Side-chain swaps in an antibody Fv designed against a Leucobacter AbiEi domain protein

An arginine, with a second immediately beside it, stood out in the largely helical site on the target, the AbiEi antitoxin C-terminal domain-containing protein from Leucobacter. Every structure and binding effect described here was predicted by computation, and none was measured.

Target sequence: MRPVAWPETPRVRLSALAPWLEERYVAIGLTAAWVWGAARSPGDPLQCSTVGRKRPPARRAPGVAVHEHALAAADFVRIGRESVTTQMRTLCDLLRSAGTFGVESRVACRILLAREPGGRRTVQAALDAGSSRHRRIATARLASL

Starting Fv: VH: EVQLQESGAELMKPGASVKISCKATGYTSTRLYIEWIKQRPGHSLEWIGEIDVNDGETYYNEKVKGKVTFTADASSNTAYMQLSSLTSEDSAVYYCARGLSYLDYWGQGTTLTVSS VL: DIELTQSPATLSVTPGDSVSLSCRASQSVHYLLHWYQQKSHESPRLLIKYASESLSGIPSRFSGSGSGTDFTLSINSVETEDFGVYFCQQGMEESLTFGGGTKLDIK

Co-folded model of the target and the binder:
């Protein structure tokens, strides 16, 4: 039984993912949102990315989805031995996600947006500087928050 | 200073094809989207479509499907729009503009005249 | 496609007047509505982005307001250089659309 006074921090959450991140992948998407305390669960499968535009392994471990995101050095941080996208990059990736913008993603985005000191304007600037994938829908999703 | 420079005015006969260019200079961002906009005399602005200059992905207004083809040369930051099977309805000024949600830099416009 | 309806089609004013130009969207575009000025024989020029955001180099007499479906461009104390056509544009959908324009004339 865990004492109630011990907070779950990004360091604690990210270290719990070590068996799947293996000191080589970056937590992304809703998994990253969970690390930052913006989602209730890290997801199943866990979402992560390679670094340096490396292709994902042909054979993947159960319980993890490995993506090939174009991550610049500024897009992620190392905490202990593992890595996660920054809160800004996490927010932008969720806004750009394919398919339906579900309640879990919308809630995570609202939490991450509320923490951004520059607000919507700064998030929009980050979207404008980034990837072409789903850029207009990401802008519309941001506006709806 | 960012500038978009379009190719010069064109006088064409019906049935021909024409290719209009749009070159970005002074642009320092890592990503460039070019929107193409048509304006007929006495009419409003009509969006034709866009091209991502960096990867060549295109999006067309459904109304111009089959009429227009976009290409780009990422090394020169140049976008191209080809119009085929020209008719008098294609006579217009054609603008290129850099596309975000809004259009902050505009070319000078290319006047296309199609006459028999 | 989202339709944008601008009114009035033409607005005749005396320099020094204050005016408001309307743009209405067929469905919500949130704050993703932008305003342009086009003078005779020139390319359009971005005046206001995101419904109300000012731009460097645009006179402060231009301001925008509204959200959702109803938007207004206001020009406080019109100057002779302001004559031309004003367009609104939505940037919410992949297919961008423009309003029909409001022509601002000298009276």
């Amino acid at each position: 039984m865990r004492p109630v006074a011990w907070p779950e921090t990004p360091r604690v959450r990210l270290s719990a993912l070590a068996p799947w991140l293996e000191e080589r992948y970056v937590a992304i998407g809703l998994t990253a949102a969970w690390v930052w305390g913006a989602a209730r669960s890290p997801g199943d499968p866990l979402q992560c990315s390679t670094v340096g535009r490396k292709r994902p392994p042909a054979r993947r471990a159960p319980g993890v989805a490995v993506h090939e995101h174009a991550l610049a050095a500024a897009d992620f941080v190392r905490i202990g031995r593992e890595s996660v996208t920054t809160q800004m990059r996490t927010l932008c990736d969720l806004l750009r996600s394919a398919g339906t913008f579900g309640v879990e993603s919308r809630v995570a985005c609202r939490i991450l947006l509320a923490r951004e000191p520059g607000g919507r304007r700064t998030v929009q600037a980050a979207l404008d500087a980034g990837s072409s994938r789903h850029r207009r829908i990401a802008t519309a999703r941001l506006a709806s928050l | 200073e960012v500038q978009l420079q379009e190719s010069g005015a064109e006088l064409m006969k019906p049935g021909a094809s024409v290719k209009i260019s749009c070159k970005a200079t002074g642009y320092t961002s890592t990503r460039l989207y070019i929107e193409w906009i048509k304006q007929r005399p006495g009419h409003s602005l009509e969006w034709i479509g866009e091209i991502d200059v960096n990867d060549g992905e295109t999006y067309y207004n459904e109304k111009v499907k089959g009429k227009v083809t976009f290409t780009a040369d990422a090394s020169s930051n140049t976008a191209y729009m080809q119009l085929s099977s020209l008719t008098s309805e294609d006579s217009a000024v054609y603008y290129c503009a850099r596309g975000l949600s809004y259009l902050d830099y505009w070319g000078q416009g290319t006047t296309l005249t199609v006459s028999s | 496609d989202i339709e944008l309806t601008q009114s009035p089609a033409t607005l005749s004013v005396t320099p020094g007047d204050s005016v408001s130009l309307s743009c209405r969207a067929s469905q919500s575009v949130h704050y993703l509505l932008h305003w342009y000025q086009q003078k005779s024989h020139e390319s359009p020029r971005l005046l206001i982005k995101y419904a109300s955001e000012s731009l460097s180099g645009i006179p402060s007499r231009f301001s925008g307001s509204g959200s959702g479906t109803d938007f207004t461009l206001s020009i406080n104390s019109v100057e002779t250089e302001d004559f031309g056509v004003y367009f609104c544009q939505q940037g919410m959908e992949e297919s961008l659309t423009f309003g029909g324009g409001t022509k601002l004339d000298i009276k």

Binder residues carry H: or L: for the heavy or light chain, and target residues have no prefix. Numbering is sequential along each chain. In the starting model, the two arginines, R135 and R136, formed salt bridges with H:E35 and H:E50, while CDR-L1 lay against R120, T139, A143 and S144.

(1) The swaps H:L100T and L:H30Y were made together, and predicted affinity rose. In CDR-H3, threonine kept leucine's contact with D128, and a backbone hydrogen bond to R136 appeared. In CDR-L1, tyrosine took over histidine's place against A143 and S144. A small polar residue may have suited the aspartate, and a larger ring may have covered the two small side chains better, but the effects were not separated. Both swaps were kept.

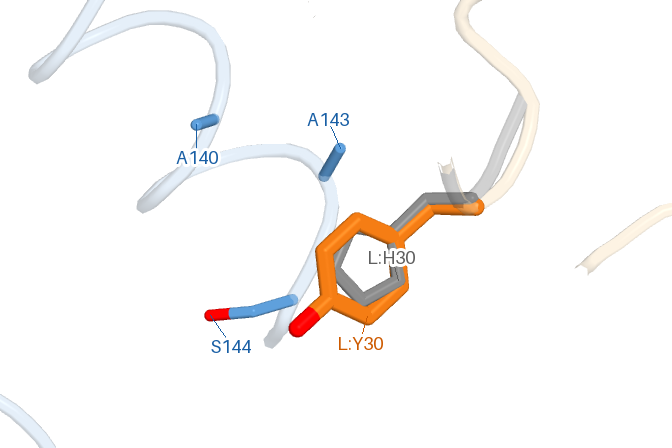
L:H30Y beside A140, A143 and S144, with the old side chain gray, the new one orange and target residues blue. Here and below, any dashes link polar atoms that lie close in one sampled model; the text goes by what most predictions agree on, which may be fewer bonds.

(2) With H:T100L and L:Y30I, the variant ranked far lower than the best design so far. Threonine had touched D128, and tyrosine A143 and S144. No reliable binding arrangement emerged for the variant, so there were no new contacts to explain the loss. Neither swap was kept.

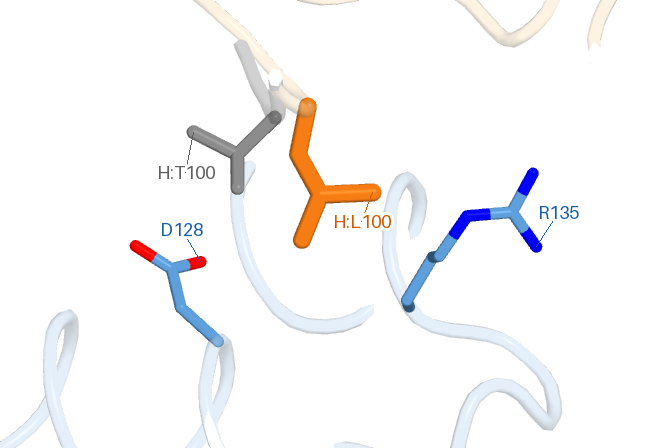
H:T100L with D128 and R135.

(3) This round combined H:Y33M, L:Y30S and L:M92Q, and predicted affinity fell sharply. H:Y33 in CDR-H1 had rested against S132 and R135 and hydrogen-bonded to the S132 backbone. L:Y30 had covered A143 and S144, and L:M92 in CDR-L3 had met A140. The variant could not be placed with confidence and was dropped. Removing two rings and making a nonpolar contact polar may together have cost too much packing.

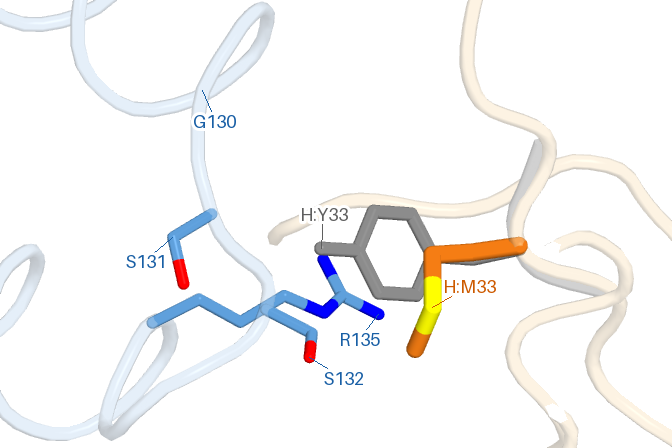
H:Y33M, laid onto the earlier design's pose, with G130, S131, S132 and R135.

(4) The CDR-L3 swaps L:E93G, L:S95L and L:L96W gave a design that outperformed the best so far in silico. L:E93 had only grazed R136, and neither L:G93 nor either residue at L:95 held a steady contact. Tryptophan replaced leucine against R136, plausibly offering the arginine's charged group a broad aromatic face. Elsewhere, H:D52 and H:Y59 gained hydrogen bonds to the S132 backbone, while H:T100 and L:E94 lost contacts with R136. No single swap could be credited, and all three were carried forward.

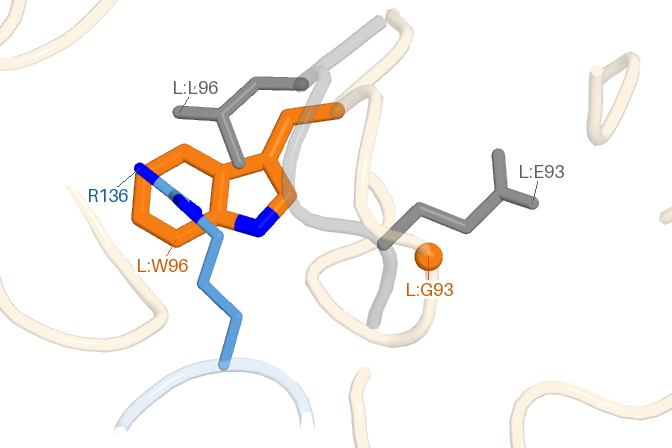
L:L96W and L:E93G with R136.

(5) A variant carrying H:T30I and L:Y30G was expected to be a much weaker binder. H:T30 in CDR-H1 had merely brushed A129, whereas L:Y30 had lain across A143 and S144. Glycine removed that ring and may have loosened the loop, although the modelled complex was too uncertain to show this and the isoleucine may have contributed. The pair was discarded.

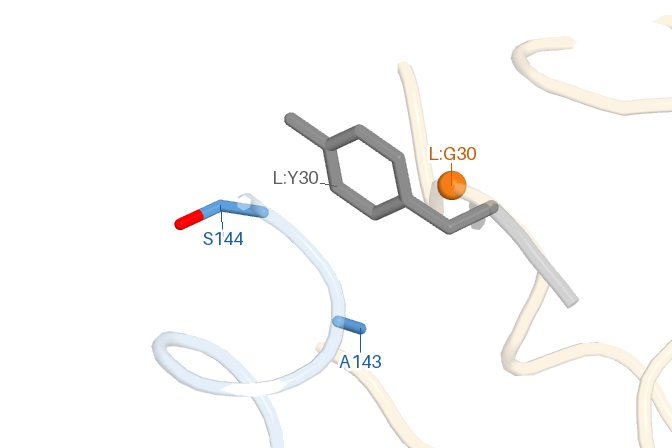
L:Y30G with A143 and S144.

(6) After L:Y31F and L:L32F in CDR-L1, predicted affinity fell steeply. L:Y31 had contacted R120, R121 and A143, and L:L32 had fitted against T139 and A143. The lost hydroxyl may have mattered near the arginines, or the added bulk at L:32 may have crowded the helix. No dependable structure was obtained to distinguish these possibilities, and both swaps were rejected.

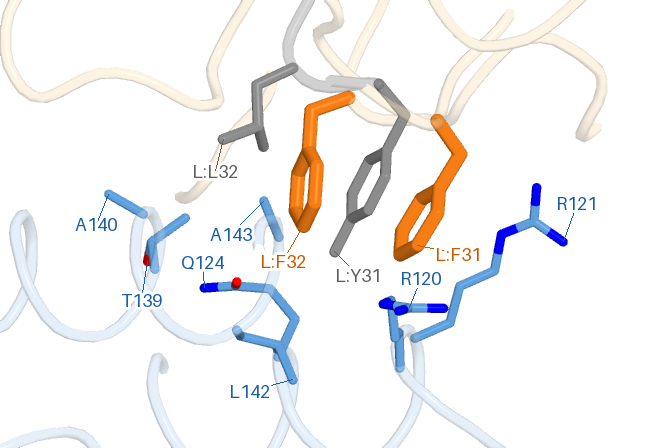
L:Y31F and L:L32F with R120, R121, Q124, T139, A140, L142 and A143.

(7) The single CDR-H2 swap H:D52T left predicted affinity essentially unchanged. Threonine still touched S132 but lacked aspartate's hydrogen bond to its backbone. H:Y33 and H:Y59 also lost contacts with that loop, while new hydrogen bonds joined H:D55 to S132 and L:E94 to R136. Gains and losses apparently balanced, and H:D52 stayed.

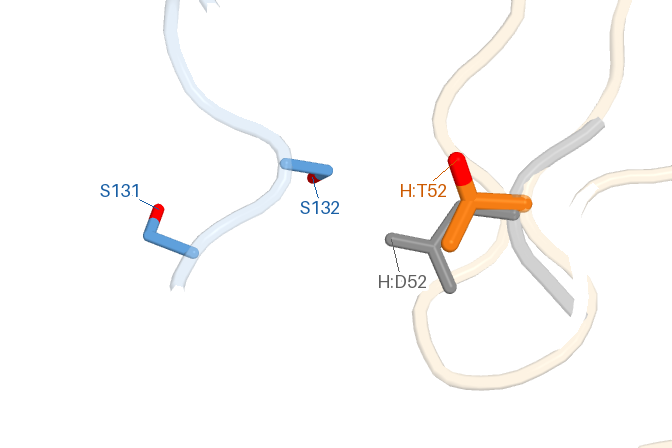
H:D52T with S131 and S132.

(8) Pairing H:Y59L with H:S101D produced a design that ranked lower. In CDR-H2, tyrosine had hydrogen-bonded to the backbone of S132 and R133; leucine, with no hydroxyl, leaned on R136 instead. In CDR-H3, a serine that scarcely reached R135 became an aspartate close to D128. The lost bonds, repulsion between the acids, or both could have been responsible. Neither swap was retained.

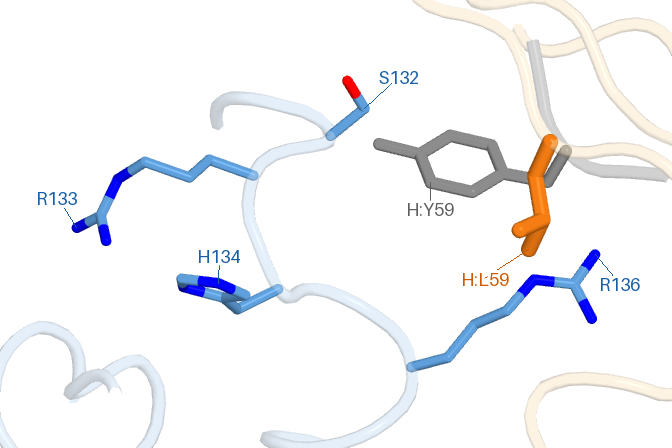
H:Y59L with S132, R133, H134 and R136.

(9) With H:E35K and L:Y50V, the design underperformed badly in silico. H:E35 had formed a salt bridge with R136, and L:Y50 in CDR-L2 had lain against R121. Reversing a charge beside the arginine pair was a likely cause, but valine also offered less surface than tyrosine, and the variant's position on the target was unresolved. It was set aside.

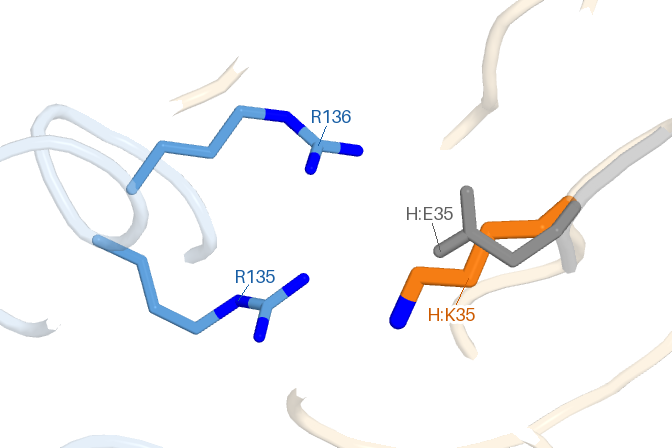
H:E35K, laid onto the earlier design's pose, with R135 and R136.

(10) L:Y30S, now made alone, was expected to give a weaker binder. Serine touched A143 and hydrogen-bonded to its backbone but lost tyrosine's contact with S144, and H:Y59 disengaged from S132. The new bond apparently did not make up for the ring, so tyrosine remained.

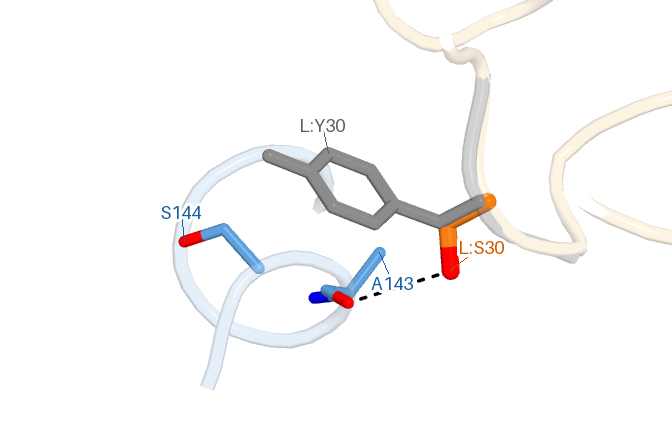
L:Y30S with A143 and S144.

(11) This round joined H:T100L to L:Y30E, and the variant ranked far lower. Leucine kept the D128 contact and a backbone hydrogen bond to R135, and glutamate still met A143 and S144, so the local contacts did not explain the drop. Farther away, H:D52 and H:Y59 lost their bonds to the S132 backbone, which may have contributed, although L:E94 gained one to R136. The swaps were not adopted.

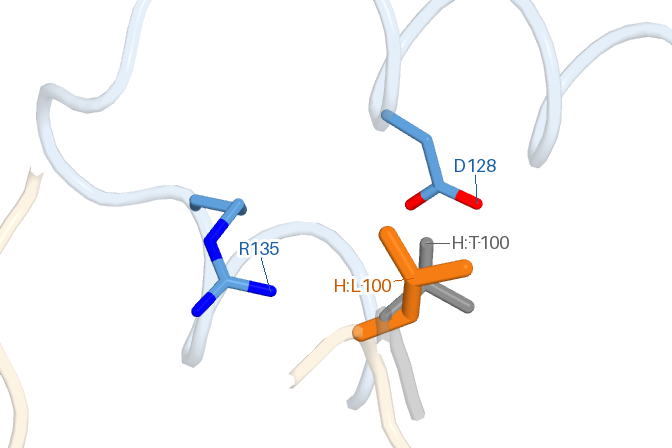
H:T100L with D128 and R135.

(12) H:T100L, L:Y30H and L:W96L restored three starting residues, and predicted affinity fell markedly. Each kept its packing partners, but the backbone bond between H:100 and R135 disappeared and the Fv shifted on the target. H:R31 lost contact with A129 and G130, and H:D52 lost its bond to the S132 backbone. The three replaced residues may collectively have helped seat the Fv, and they stayed in the best design so far.

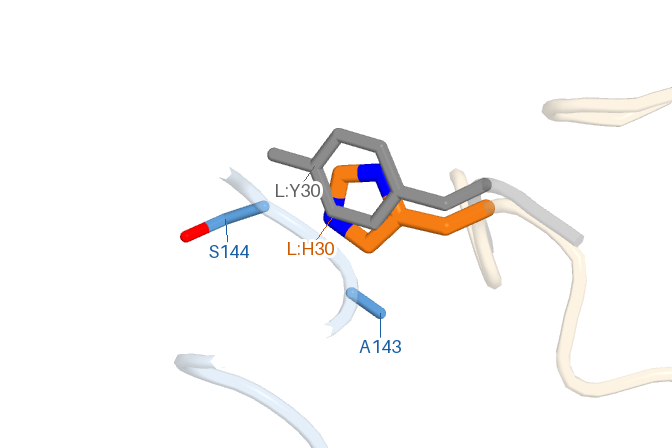
L:Y30H with A143 and S144.

(13) With H:Y33R alone, the design was expected to be a stronger binder. Arginine preserved tyrosine's hydrogen bonds to the backbone of D128 and G130 and its packing against S132 and R135, and added a hydrogen bond to S132. Its long side chain, rich in hydrogen-bond donors, apparently suited this loop enough to outweigh the nearby positive charge of R135 and some lost packing, both its own on D128 and that of H:R31 on A129 through S131. The swap was kept.

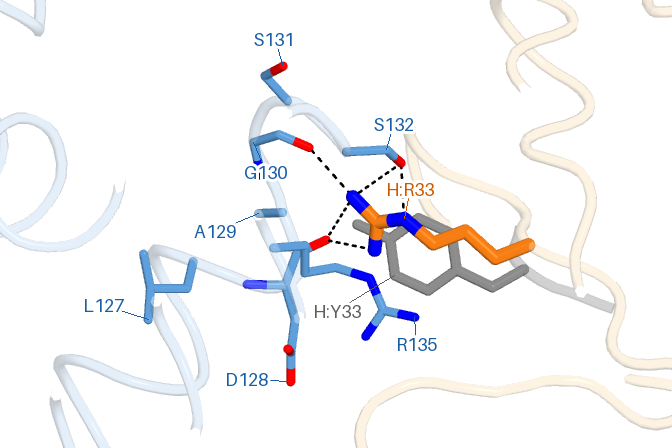
H:Y33R with L127, D128, A129, G130, S131, S132 and R135.

(14) The L:Y30F variant ranked about level with the best design so far. Phenylalanine covered A143 and S144 as tyrosine had, suggesting that the ring mattered more than its hydroxyl. Tyrosine was retained.

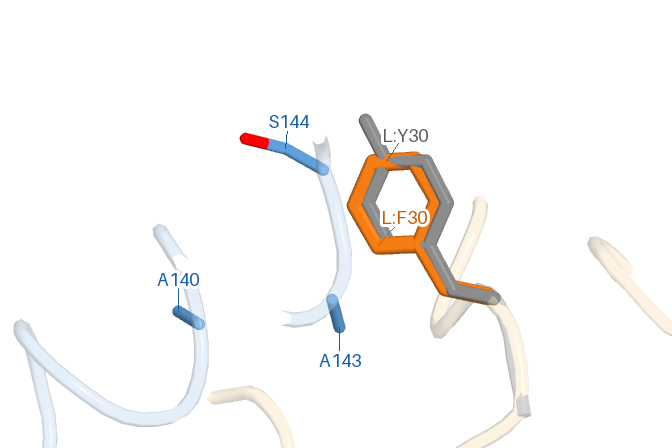
L:Y30F with A140, A143 and S144.

The best design overall came from round 13 and carried H:Y33R, H:L100T, L:H30Y, L:E93G, L:S95L and L:L96W. It ranked far higher than the start, and its interface was predicted with confidence.

Final Fv: VH: EVQLQESGAELMKPGASVKISCKATGYTSTRLRIEWIKQRPGHSLEWIGEIDVNDGETYYNEKVKGKVTFTADASSNTAYMQLSSLTSEDSAVYYCARGTSYLDYWGQGTTLTVSS VL: DIELTQSPATLSVTPGDSVSLSCRASQSVYYLLHWYQQKSHESPRLLIKYASESLSGIPSRFSGSGSGTDFTLSINSVETEDFGVYFCQQGMGELWTFGGGTKLDIK

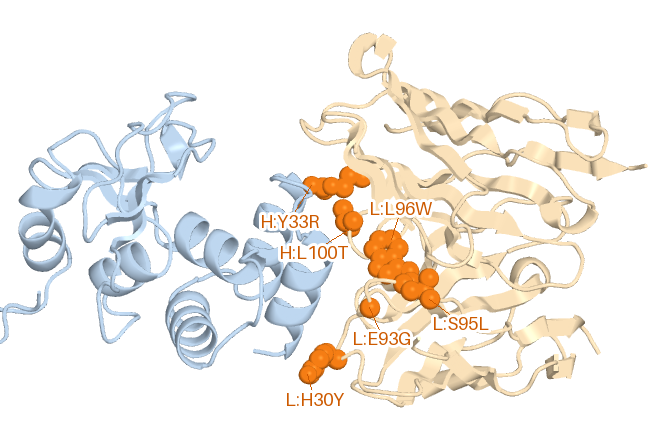
The whole final complex, with the target pale blue, the binder pale orange and side chains that differ from the start as orange spheres.

Taken together, the predictions favored meeting the target's arginines with acids and aromatic rings: H:E35 and H:E50 at R135 and R136, H:W47 and L:W96 against R136, and L:Y31, L:Y50 and L:E53 around R121. None of these was tested alone. Along D128 through S132, they favored hydrogen-bonding side chains, most clearly arginine at H:33, accompanied by tyrosine at H:59 and either aspartate or threonine at H:52. Designs with threonine at H:100 ranked above those with leucine, though that position always changed together with L:30.

Over A143 and S144, the predictions favored tyrosine or phenylalanine at L:30, with L:L32 and L:M92 supplying nonpolar contacts on the same helix. They disfavored serine at L:30. On the less direct evidence of combined swaps, they also argued against other ringless residues there, a positive charge at H:35, an acid at H:101 beside D128, and paired phenylalanines at L:31 and L:32.